# Changes to a minibinder against ATP synthase subunit delta

The target is ATP synthase subunit delta from Eubacteriales: MAKLVSKVYGDALFSLAVEENRVDELWDETRAMKQVLSENPDFMAILEHPEMTMEKKMDVLQEVFQKELSQDMMGLLHVLVKKGRIGELIHVLAYFNECAMAYKKIGKVQIQTPMPLSEKQKKKIEQKLLEVSEYETLSVDYEIDKSLLGGIVIRIGNQVLDNSIRAKLDAMTRDLSKVRLSN

The starting binder, a 70-residue minibinder, is: MSERAKELKRMIRELKKMVISLAAQKVIVEFKGDPGDKKAEKIVEILAEIIEILREMVEELEEELEEELS

Backbone model:
């Protein structure tokens, strides 16, 4: 139910953003809203308070956001309040963010190595990932995992590229098991 | 787009976040304050004044950005 709500309202806002050629503007607004809401959790608690009427929720949202946000974003807030769904706001914003990243072809990448990479090595890996992917830019998170023994693990989109010594040893173990069974 | 226009957009974005944050804090103080709490009332007045100043700064920067893009 919550997943479907986020998709419905997030898709509507994103479709409008694309149609009006305002994805960057609305994406900036969603990121600002997410930051302010995370830094001020009492604000959402007030909006969800049982004694807060629909009219008062509208007044509060207008006082805080109306002069700084677009009419499209205020429209989303008004619809969520009228549908009794203001508590889903964070999830709707998160859904929009994923749509915007996909639209701008930004690839989320996690790279794990047993040892820190040099800046030169990072540059070469990122350049190669751009060359072989559909993405135009990358958002890369580098992590160190000493259990890899050697090599590198790259997670990009839904794909995992595992060229670690650990993975090669595990594959050899499976191959040896197959030979014994086949024979 | 010029480097000045990019800088102005960043400044406007940051100022708008500050306005929204202070406006949210003002709502929180208004909601939690007891009727007649003079300390809370003064905090609300100060926040309202700061918000107005920041909005004027946003307007000035938006005018400068418009000229830069023209």
């Amino acid at each position: 139910m919550a997943k479907l709500v986020s998709k419905v309202y997030g898709d509507a806002l994103f479709s409008l953003a694309v149609e009006e050629n305002r994805v960057d503007e609305l994406w900036d607004e969603t990121r600002a809203m997410k930051q302010v809401l995370s830094e001020n959790p009492d604000f959402m608690a007030i909006l969800e308070h049982p004694e807060m009427t629909m009219e008062k929720k509208m007044d509060v949202l207008q006082e805080v956001f109306q002069k700084e946000l677009s009419q499209d974003m205020m429209g989303l807030l008004h619809v969520l309040v009228k549908k009794g769904r203001i508590g889903e706001l964070i999830h709707v914003l998160a859904y929009f963010n994923e749509c915007a990243m996909a639209y701008k072809k930004i690839g989320k990448v996690q790279i794990q190595t047993p040892m820190p990479l040099s800046e030169k090595q990072k540059k070469k890996i990122e350049q190669k990932l751009l060359e072989v992917s559909e993405y135009e830019t990358l958002s890369v998170d580098y992590e160190i995992d000493k259990s890899l023994l050697g090599g590198i693990v790259i997670r990009i989109g839904n794909q995992v590229l595992d060229n670690s010594i650990r993975a090669k040893l595990d594959a050899m173990t499976r191959d040896l098991s197959k030979v014994r069974l086949s024979n | 787009m010029s480097e000045r226009a990019k800088e102005l957009k960043r400044m406007i974005r940051e100022l708008k976040k500050m306005v929204i944050s202070l406006a949210a804090q003002k709502v929180i103080v208004e909601f939690k304050g007891d009727p007649g709490d003079k300390k809370a009332e003064k905090i609300v007045e100060i926040l309202a004044e700061i918000i107005e100043i920041l909005r004027e700064m946003v307007e000035e920067l938006e005018e400068e950005l418009e000229e830069e893009l023209s």

All structures and binding outcomes here are predicted by computer rather than measured.

## Trial 1: I20K

Q: Is I20K predicted to reduce the starting binder's affinity for the target?

A: Yes, sharply. Ile20, on the binder's first helix, rests against the target's Val36, Phe65 and Glu68. With lysine there, no reliable bound arrangement emerges, probably because a charge is poorly tolerated on this largely nonpolar patch. The starting binder remains the current lead.

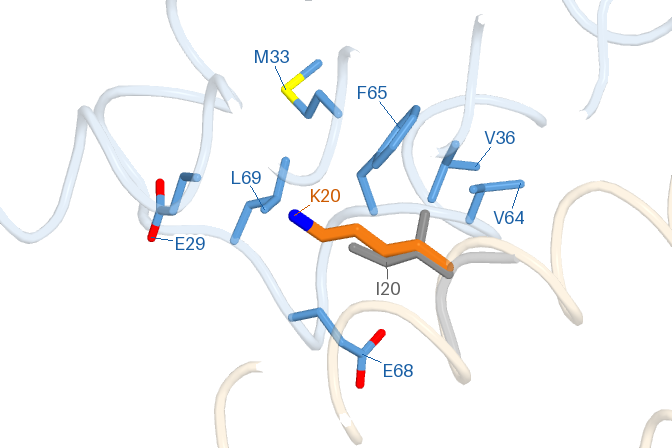
I20K is laid onto the earlier design's pose, with the old side chain gray, the new one orange and target residues, including Val36, Phe65 and Glu68, blue. Only one of the repeated predictions is pictured each time, with dashes for its possible hydrogen bonds; the discussion ignores those that don't recur across predictions.

## Trial 2: I28A

Q: Is I28A predicted to improve on the current lead?

A: No, it is a large step backward. Ile28, on the first helix, lies against the target's Asp42, Phe43 and Ile46, whereas alanine only grazes Asp42 and Ile46. The binder's Ala24 gains contact with target Asn40, but this apparently cannot replace the lost nonpolar bulk.

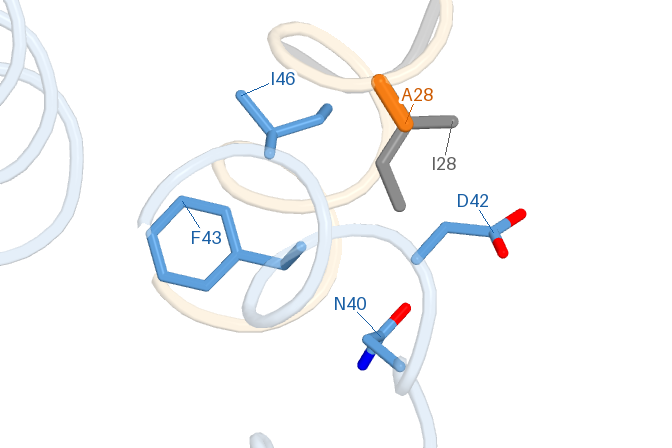
I28A is shown with target Asn40, Asp42, Phe43 and Ile46.

## Trial 3: K26Q/R55K

Q: Does K26Q/R55K retain, exceed or fall short of the current lead's predicted binding?

A: It falls far short. In the lead, Lys26 on the first helix forms a salt bridge with target Glu63, and Arg55 on the second forms one with target Glu68. The variant cannot be placed with confidence, and this trial alone cannot divide the blame between the changes.

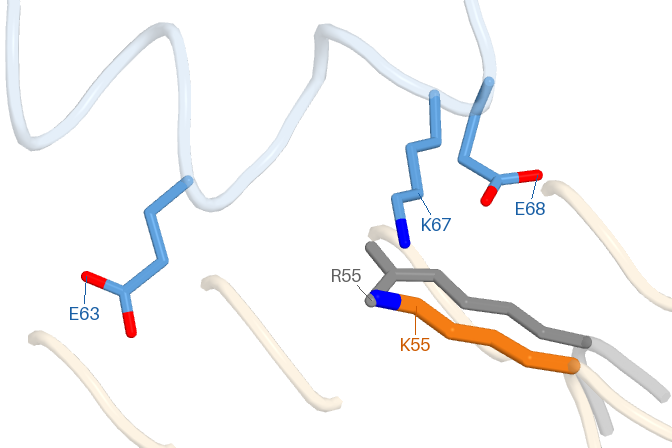
R55K is shown with target Glu63, Lys67 and Glu68.

## Trial 4: V19K/I28K

Q: Should we expect V19K/I28K to bind worse than the current lead?

A: Yes, far worse. In the lead's first helix, Val19 touches target Glu68 and Ile28 covers target Asp42, Phe43 and Ile46. The variant has no dependable pose. Despite the nearby acidic residues, lysines may be poor substitutes for this packing, though neither change is tested alone.

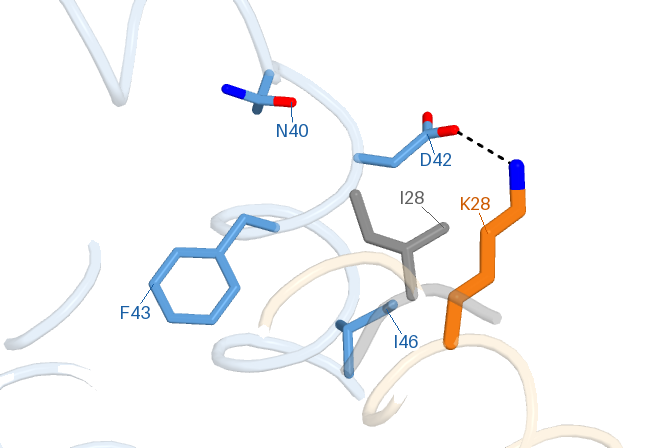
I28K appears beside target Asp42, Phe43 and Ile46.

## Trial 5: R55K

Q: Is R55K alone predicted to make a stronger binder than the current lead?

A: No, a weaker one. The binder's Arg55 lies along target Lys67, despite their like charges, and pairs with target Glu68. Lysine hardly reaches either, and the binder's Lys16 also loses contact with Glu68. Since the charge is unchanged, arginine's length and broad tip probably matter. The larger loss in trial 3 suggests that K26Q adds harm there.

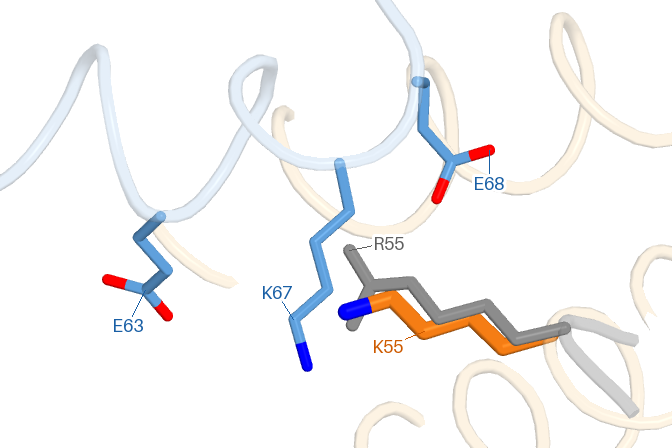
R55K appears beside target Glu63, Lys67 and Glu68.

## Trial 6: F31L/R55K

Q: Does F31L/R55K reduce predicted affinity relative to the current lead?

A: Yes, greatly. Phe31, late in the binder's first helix, nestles against target Ile46, His49 and Met52. The variant yields no trustworthy complex. Because R55K alone costs less, F31L seems to add damage, perhaps because leucine lacks the broad face of the aromatic ring.

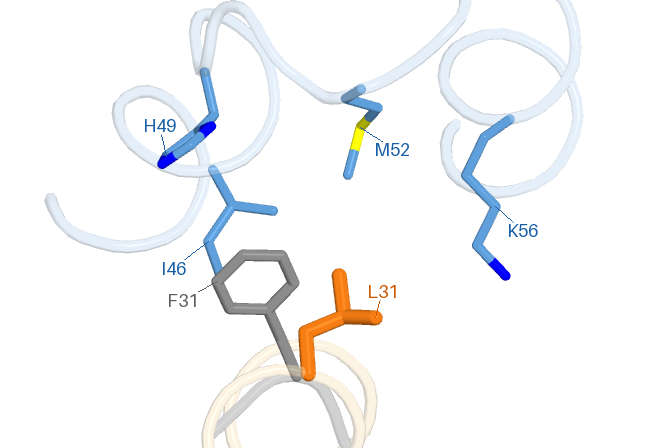
F31L is shown with target Ile46, His49, Met52 and Lys56.

## Trial 7: A24S/K32S

Q: Is A24S/K32S predicted to be an improvement on the current lead?

A: No, it is a step backward. On the first helix, Ser24 keeps alanine's contact with target Phe43 and adds Asn40, while Ser32 gives up lysine's packing and salt bridge with target Asp42. Either that loss or a polar hydroxyl beside Phe43 could be responsible.

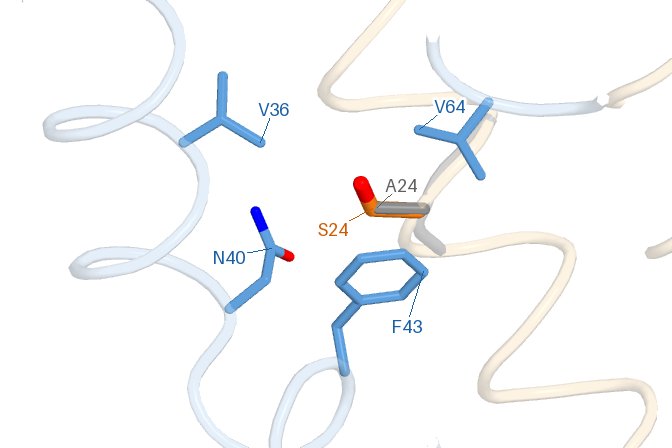
A24S is shown with target Val36, Asn40, Phe43 and Val64.

## Trial 8: R13W/K32Y

Q: Does the predicted binding of R13W/K32Y match, exceed or fall short of the current lead's?

A: It exceeds it, and this variant becomes the current lead. On the first helix, Trp13 forfeits arginine's salt bridge with target Asp28 but spreads across Asp28, Glu29, Ala32 and Leu69, while the binder's Lys9 takes over the bridge. Tyr32 trades lysine's pairing with target Asp42 for contact with Ile46. Broader aromatic packing plausibly helps, but this trial cannot credit either change separately.

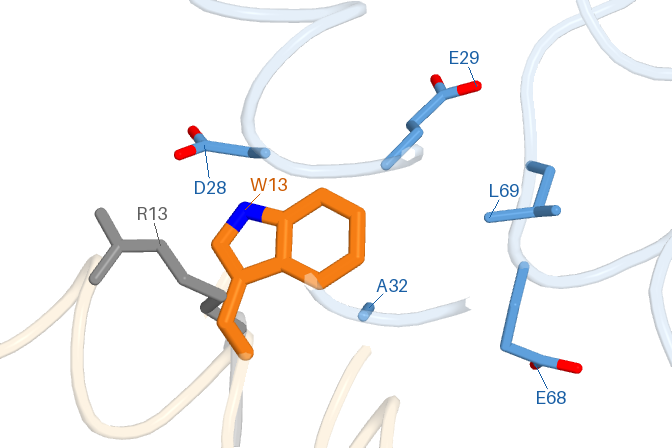
R13W is shown with target Asp28, Glu29, Ala32 and Leu69.

## Trial 9: I20M

Q: Is the I20M variant expected to bind worse than the current lead?

A: No, it is predicted to bind better, and I20M is carried forward with R13W/K32Y. Met20 keeps isoleucine's contacts with target Val36, Phe65 and Glu68 and extends to Val64 and Leu69. A flexible, unbranched and uncharged side chain seems to fill this patch more completely. Elsewhere, binder Lys16 gains a hydrogen bond to the backbone of target Glu68 and binder Ala24 meets target Asn40, while binder Ser21 leaves target Val36.

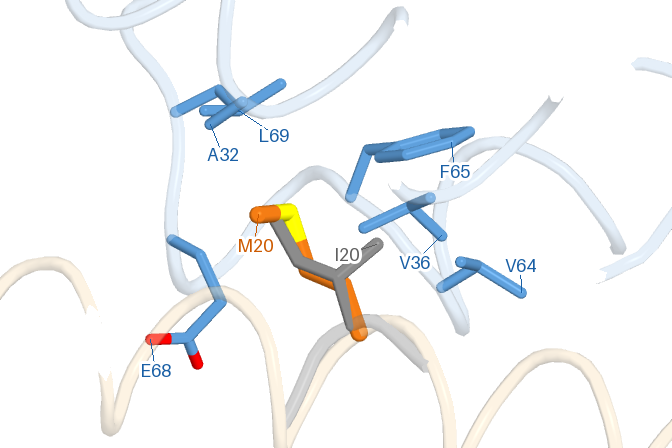
I20M is shown with target Val36, Val64, Phe65, Glu68 and Leu69.

## Trial 10: Y32V/R55W

Q: Is Y32V/R55W modelled as a stronger binder than the current lead?

A: No, as a weaker one. Val32 loses tyrosine's hold on target Ile46 and finds no lasting partner. Trp55 still lies against target Lys67 and Glu68 but cannot form arginine's salt bridge. Binder Lys16 loses its hydrogen bond to the target's backbone, although binder Gln25 gains one to target Asn40. Either change could account for the decline.

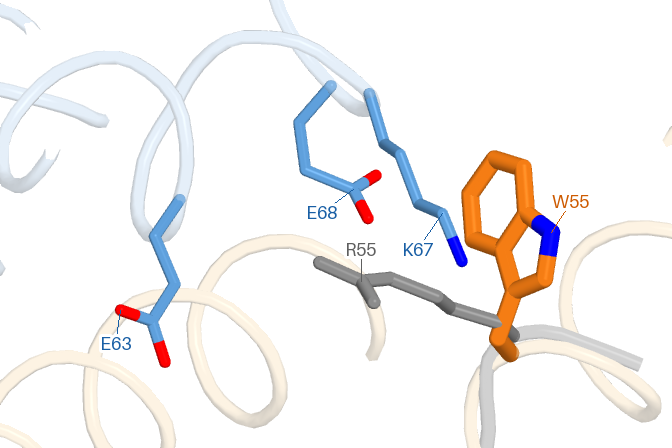
R55W is shown with target Glu63, Lys67 and Glu68.

## Trial 11: K9Y/V27H

Q: Does K9Y/V27H lower the current lead's predicted affinity?

A: No, it leaves it about the same, and the lead is kept. Tyr9 replaces lysine's salt bridge to target Asp28 with a hydrogen bond and packing. Further along the first helix, His27 keeps valine's contact with target Val60, leaves Phe43 and hydrogen-bonds to Glu63.

Binder Gln25 and Arg55 gain hydrogen bonds to target Asn40 and the Glu63 backbone, respectively, and binder Glu30 no longer sits near the like charge of Glu63. However, binder Lys26 loses its salt bridge and binder Ile28 loses target Ile46. The gains and losses may cancel.

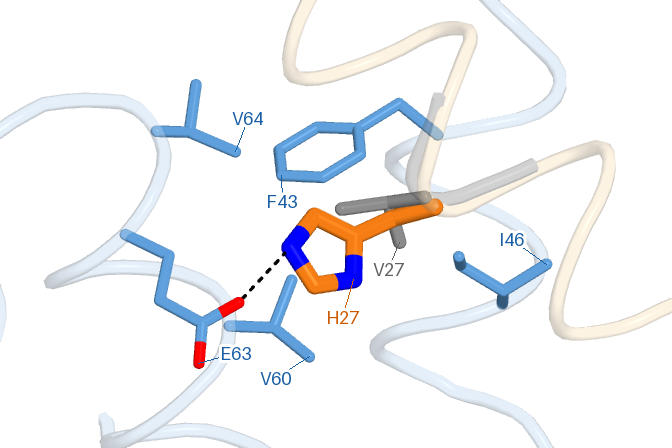
V27H is shown with target Phe43, Val60 and Glu63.

## Trial 12: W13R

Q: Is W13R predicted to improve on the current lead?

A: No, it is a step backward. Arg13 regains its salt bridge with target Asp28 but abandons Glu29, Ala32 and Leu69. Binder Lys9 loses its own bridge to Asp28, and binder Lys17 loses contact with target Val36. This reversal isolates tryptophan's benefit, which likely comes from its wide ring covering more of the target.

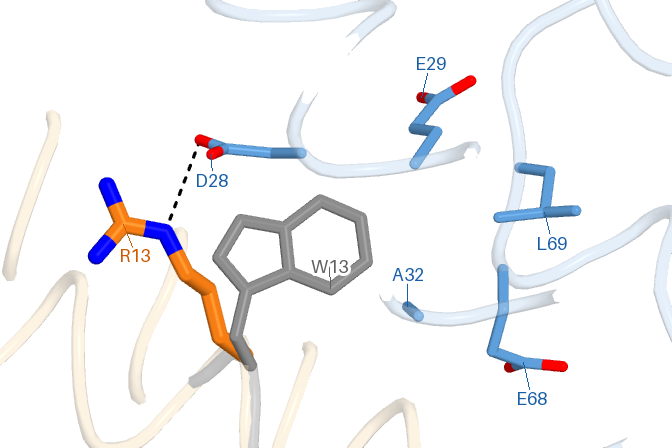
W13R appears beside target Asp28, Glu29, Ala32 and Leu69.

## Trial 13: M20L

Q: Does M20L retain, exceed or fall short of the current lead's computed binding?

A: It falls short. Like the original isoleucine, Leu20 touches target Val36, Phe65 and Glu68 but misses Val64 and Leu69, which methionine reaches. Binder Lys17 also parts from target Val36. Nonpolar character alone appears insufficient to match methionine's reach and shape.

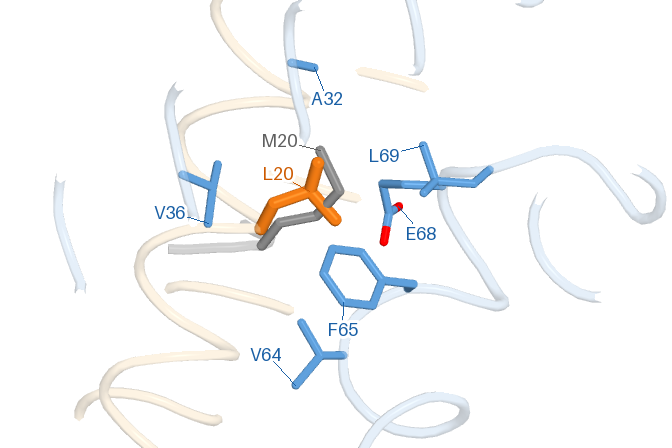
M20L appears beside target Val36, Val64, Phe65, Glu68 and Leu69.

## Trial 14: K9R

Q: Should we expect K9R to bind worse than the current lead?

A: No, it is predicted to bind about equally, and Lys9 stays. Arg9 only brushes target Asp28, where lysine forms a salt bridge. Together with trial 11, this suggests that the bridge contributes little.

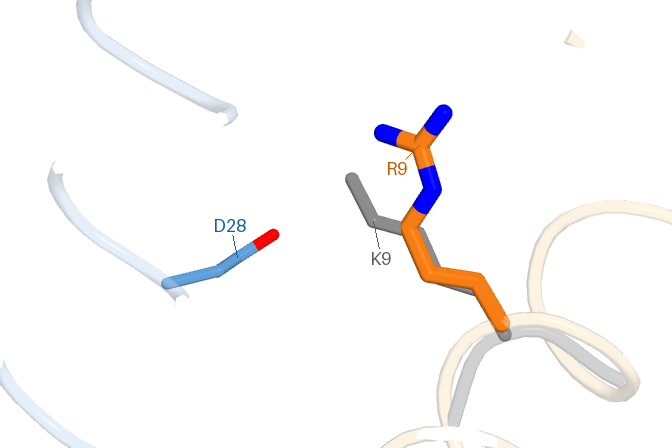
K9R is shown with target Asp28.

## Trial 15: A24L/F31D

Q: Is A24L/F31D predicted to be a stronger binder than the current lead?

A: No, a far weaker one. Asp31 forms a salt bridge with target Lys56 but surrenders phenylalanine's contacts with Ile46, His49 and Met52. Leu24 keeps target Asn40 and Phe43 and adds Val64, yet binder Ile28 loses Phe43 and binder Ser21 loses a hydrogen bond to Asn40. Harm from removing the ring would agree with trial 6, though crowding by leucine may also contribute.

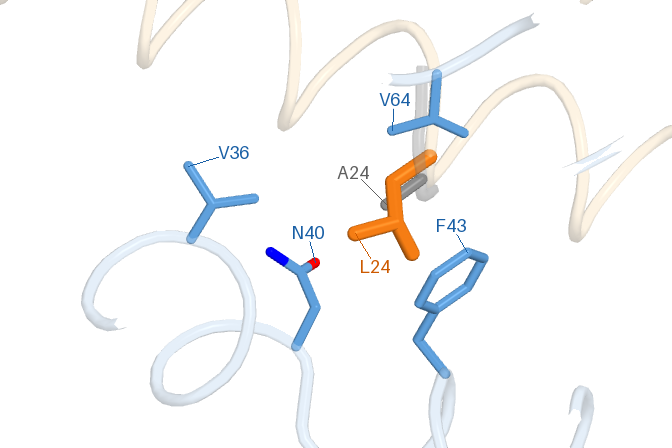
A24L is shown with target Val36, Asn40, Phe43 and Val64.

## Trial 16: A23S

Q: Does A23S reduce the current lead's modelled affinity?

A: No, it leaves it roughly as is, and the change is not adopted. Alanine and serine at this first-helix position both touch target Val64, so a small side chain of either kind seems to fit. Binder Gln25 gains a hydrogen bond to target Asn40 without evident benefit.

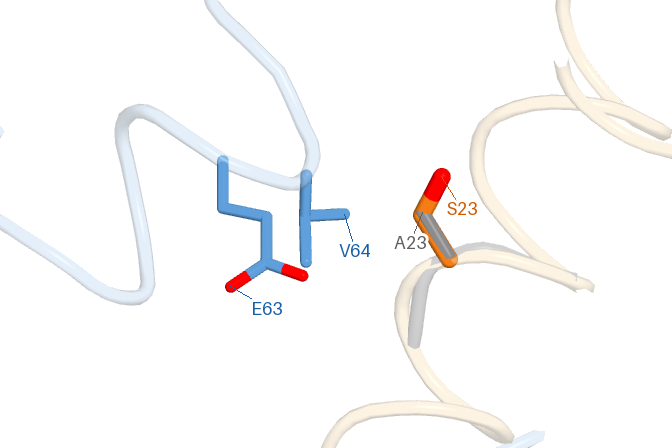
A23S is shown with target Glu63 and Val64.

## Trial 17: V58I

Q: Is V58I predicted to be an improvement on the current lead?

A: No, it is roughly equal, and Val58 stays. Neither side chain at this second-helix position keeps contact with the target, which probably explains why the extra bulk matters little.

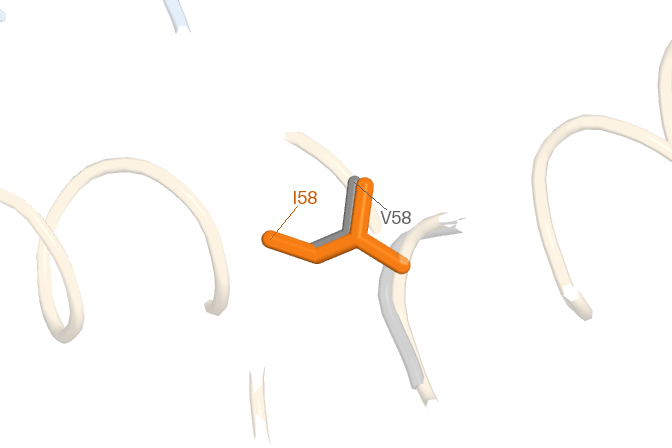
V58I is shown with no target residue close enough to draw.

## What this target wants from a binder

The best design overall is the R13W/I20M/K32Y variant from trial 9, predicted to bind far better than the start, with a confidently modelled interface.

Its sequence is: MSERAKELKRMIWELKKMVMSLAAQKVIVEFYGDPGDKKAEKIVEILAEIIEILREMVEELEEELEEELS

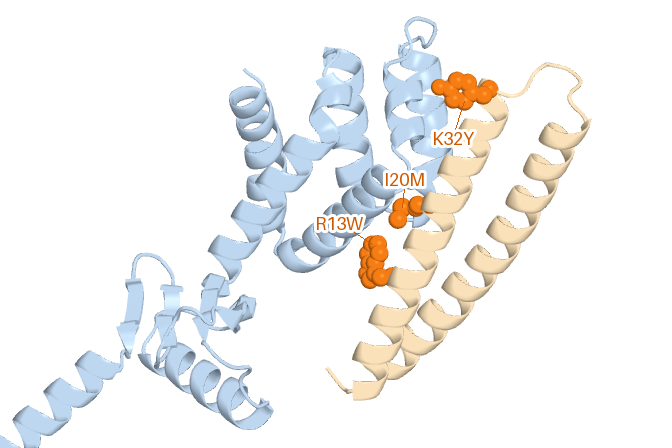
The final complex shows the target in pale blue, the binder in pale orange and the side chains changed by R13W/I20M/K32Y as orange spheres.

The predictions favor a largely nonpolar face along the binder's first helix. Position 13 does best with a broad aromatic ring reaching target Ala32 and Leu69, and position 20 with methionine extending across target Val36, Val64, Phe65 and Leu69. Position 28 calls for nonpolar bulk beside target Phe43. Phe31, against target Ile46, His49 and Met52, also looks important, although its evidence comes from paired changes. Tyr32 touches target Ile46, but its own benefit is never isolated.

Among the binder's charged residues, the predictions favor Arg55 paired with target Glu68 and, less directly, keeping Lys26 near target Glu63. Binder positions 9, 23 and 58 tolerate the changes tried. The predictions argue against putting a charge at position 20, shrinking position 28, replacing Arg55 with lysine, or trading broad nonpolar packing for a salt bridge.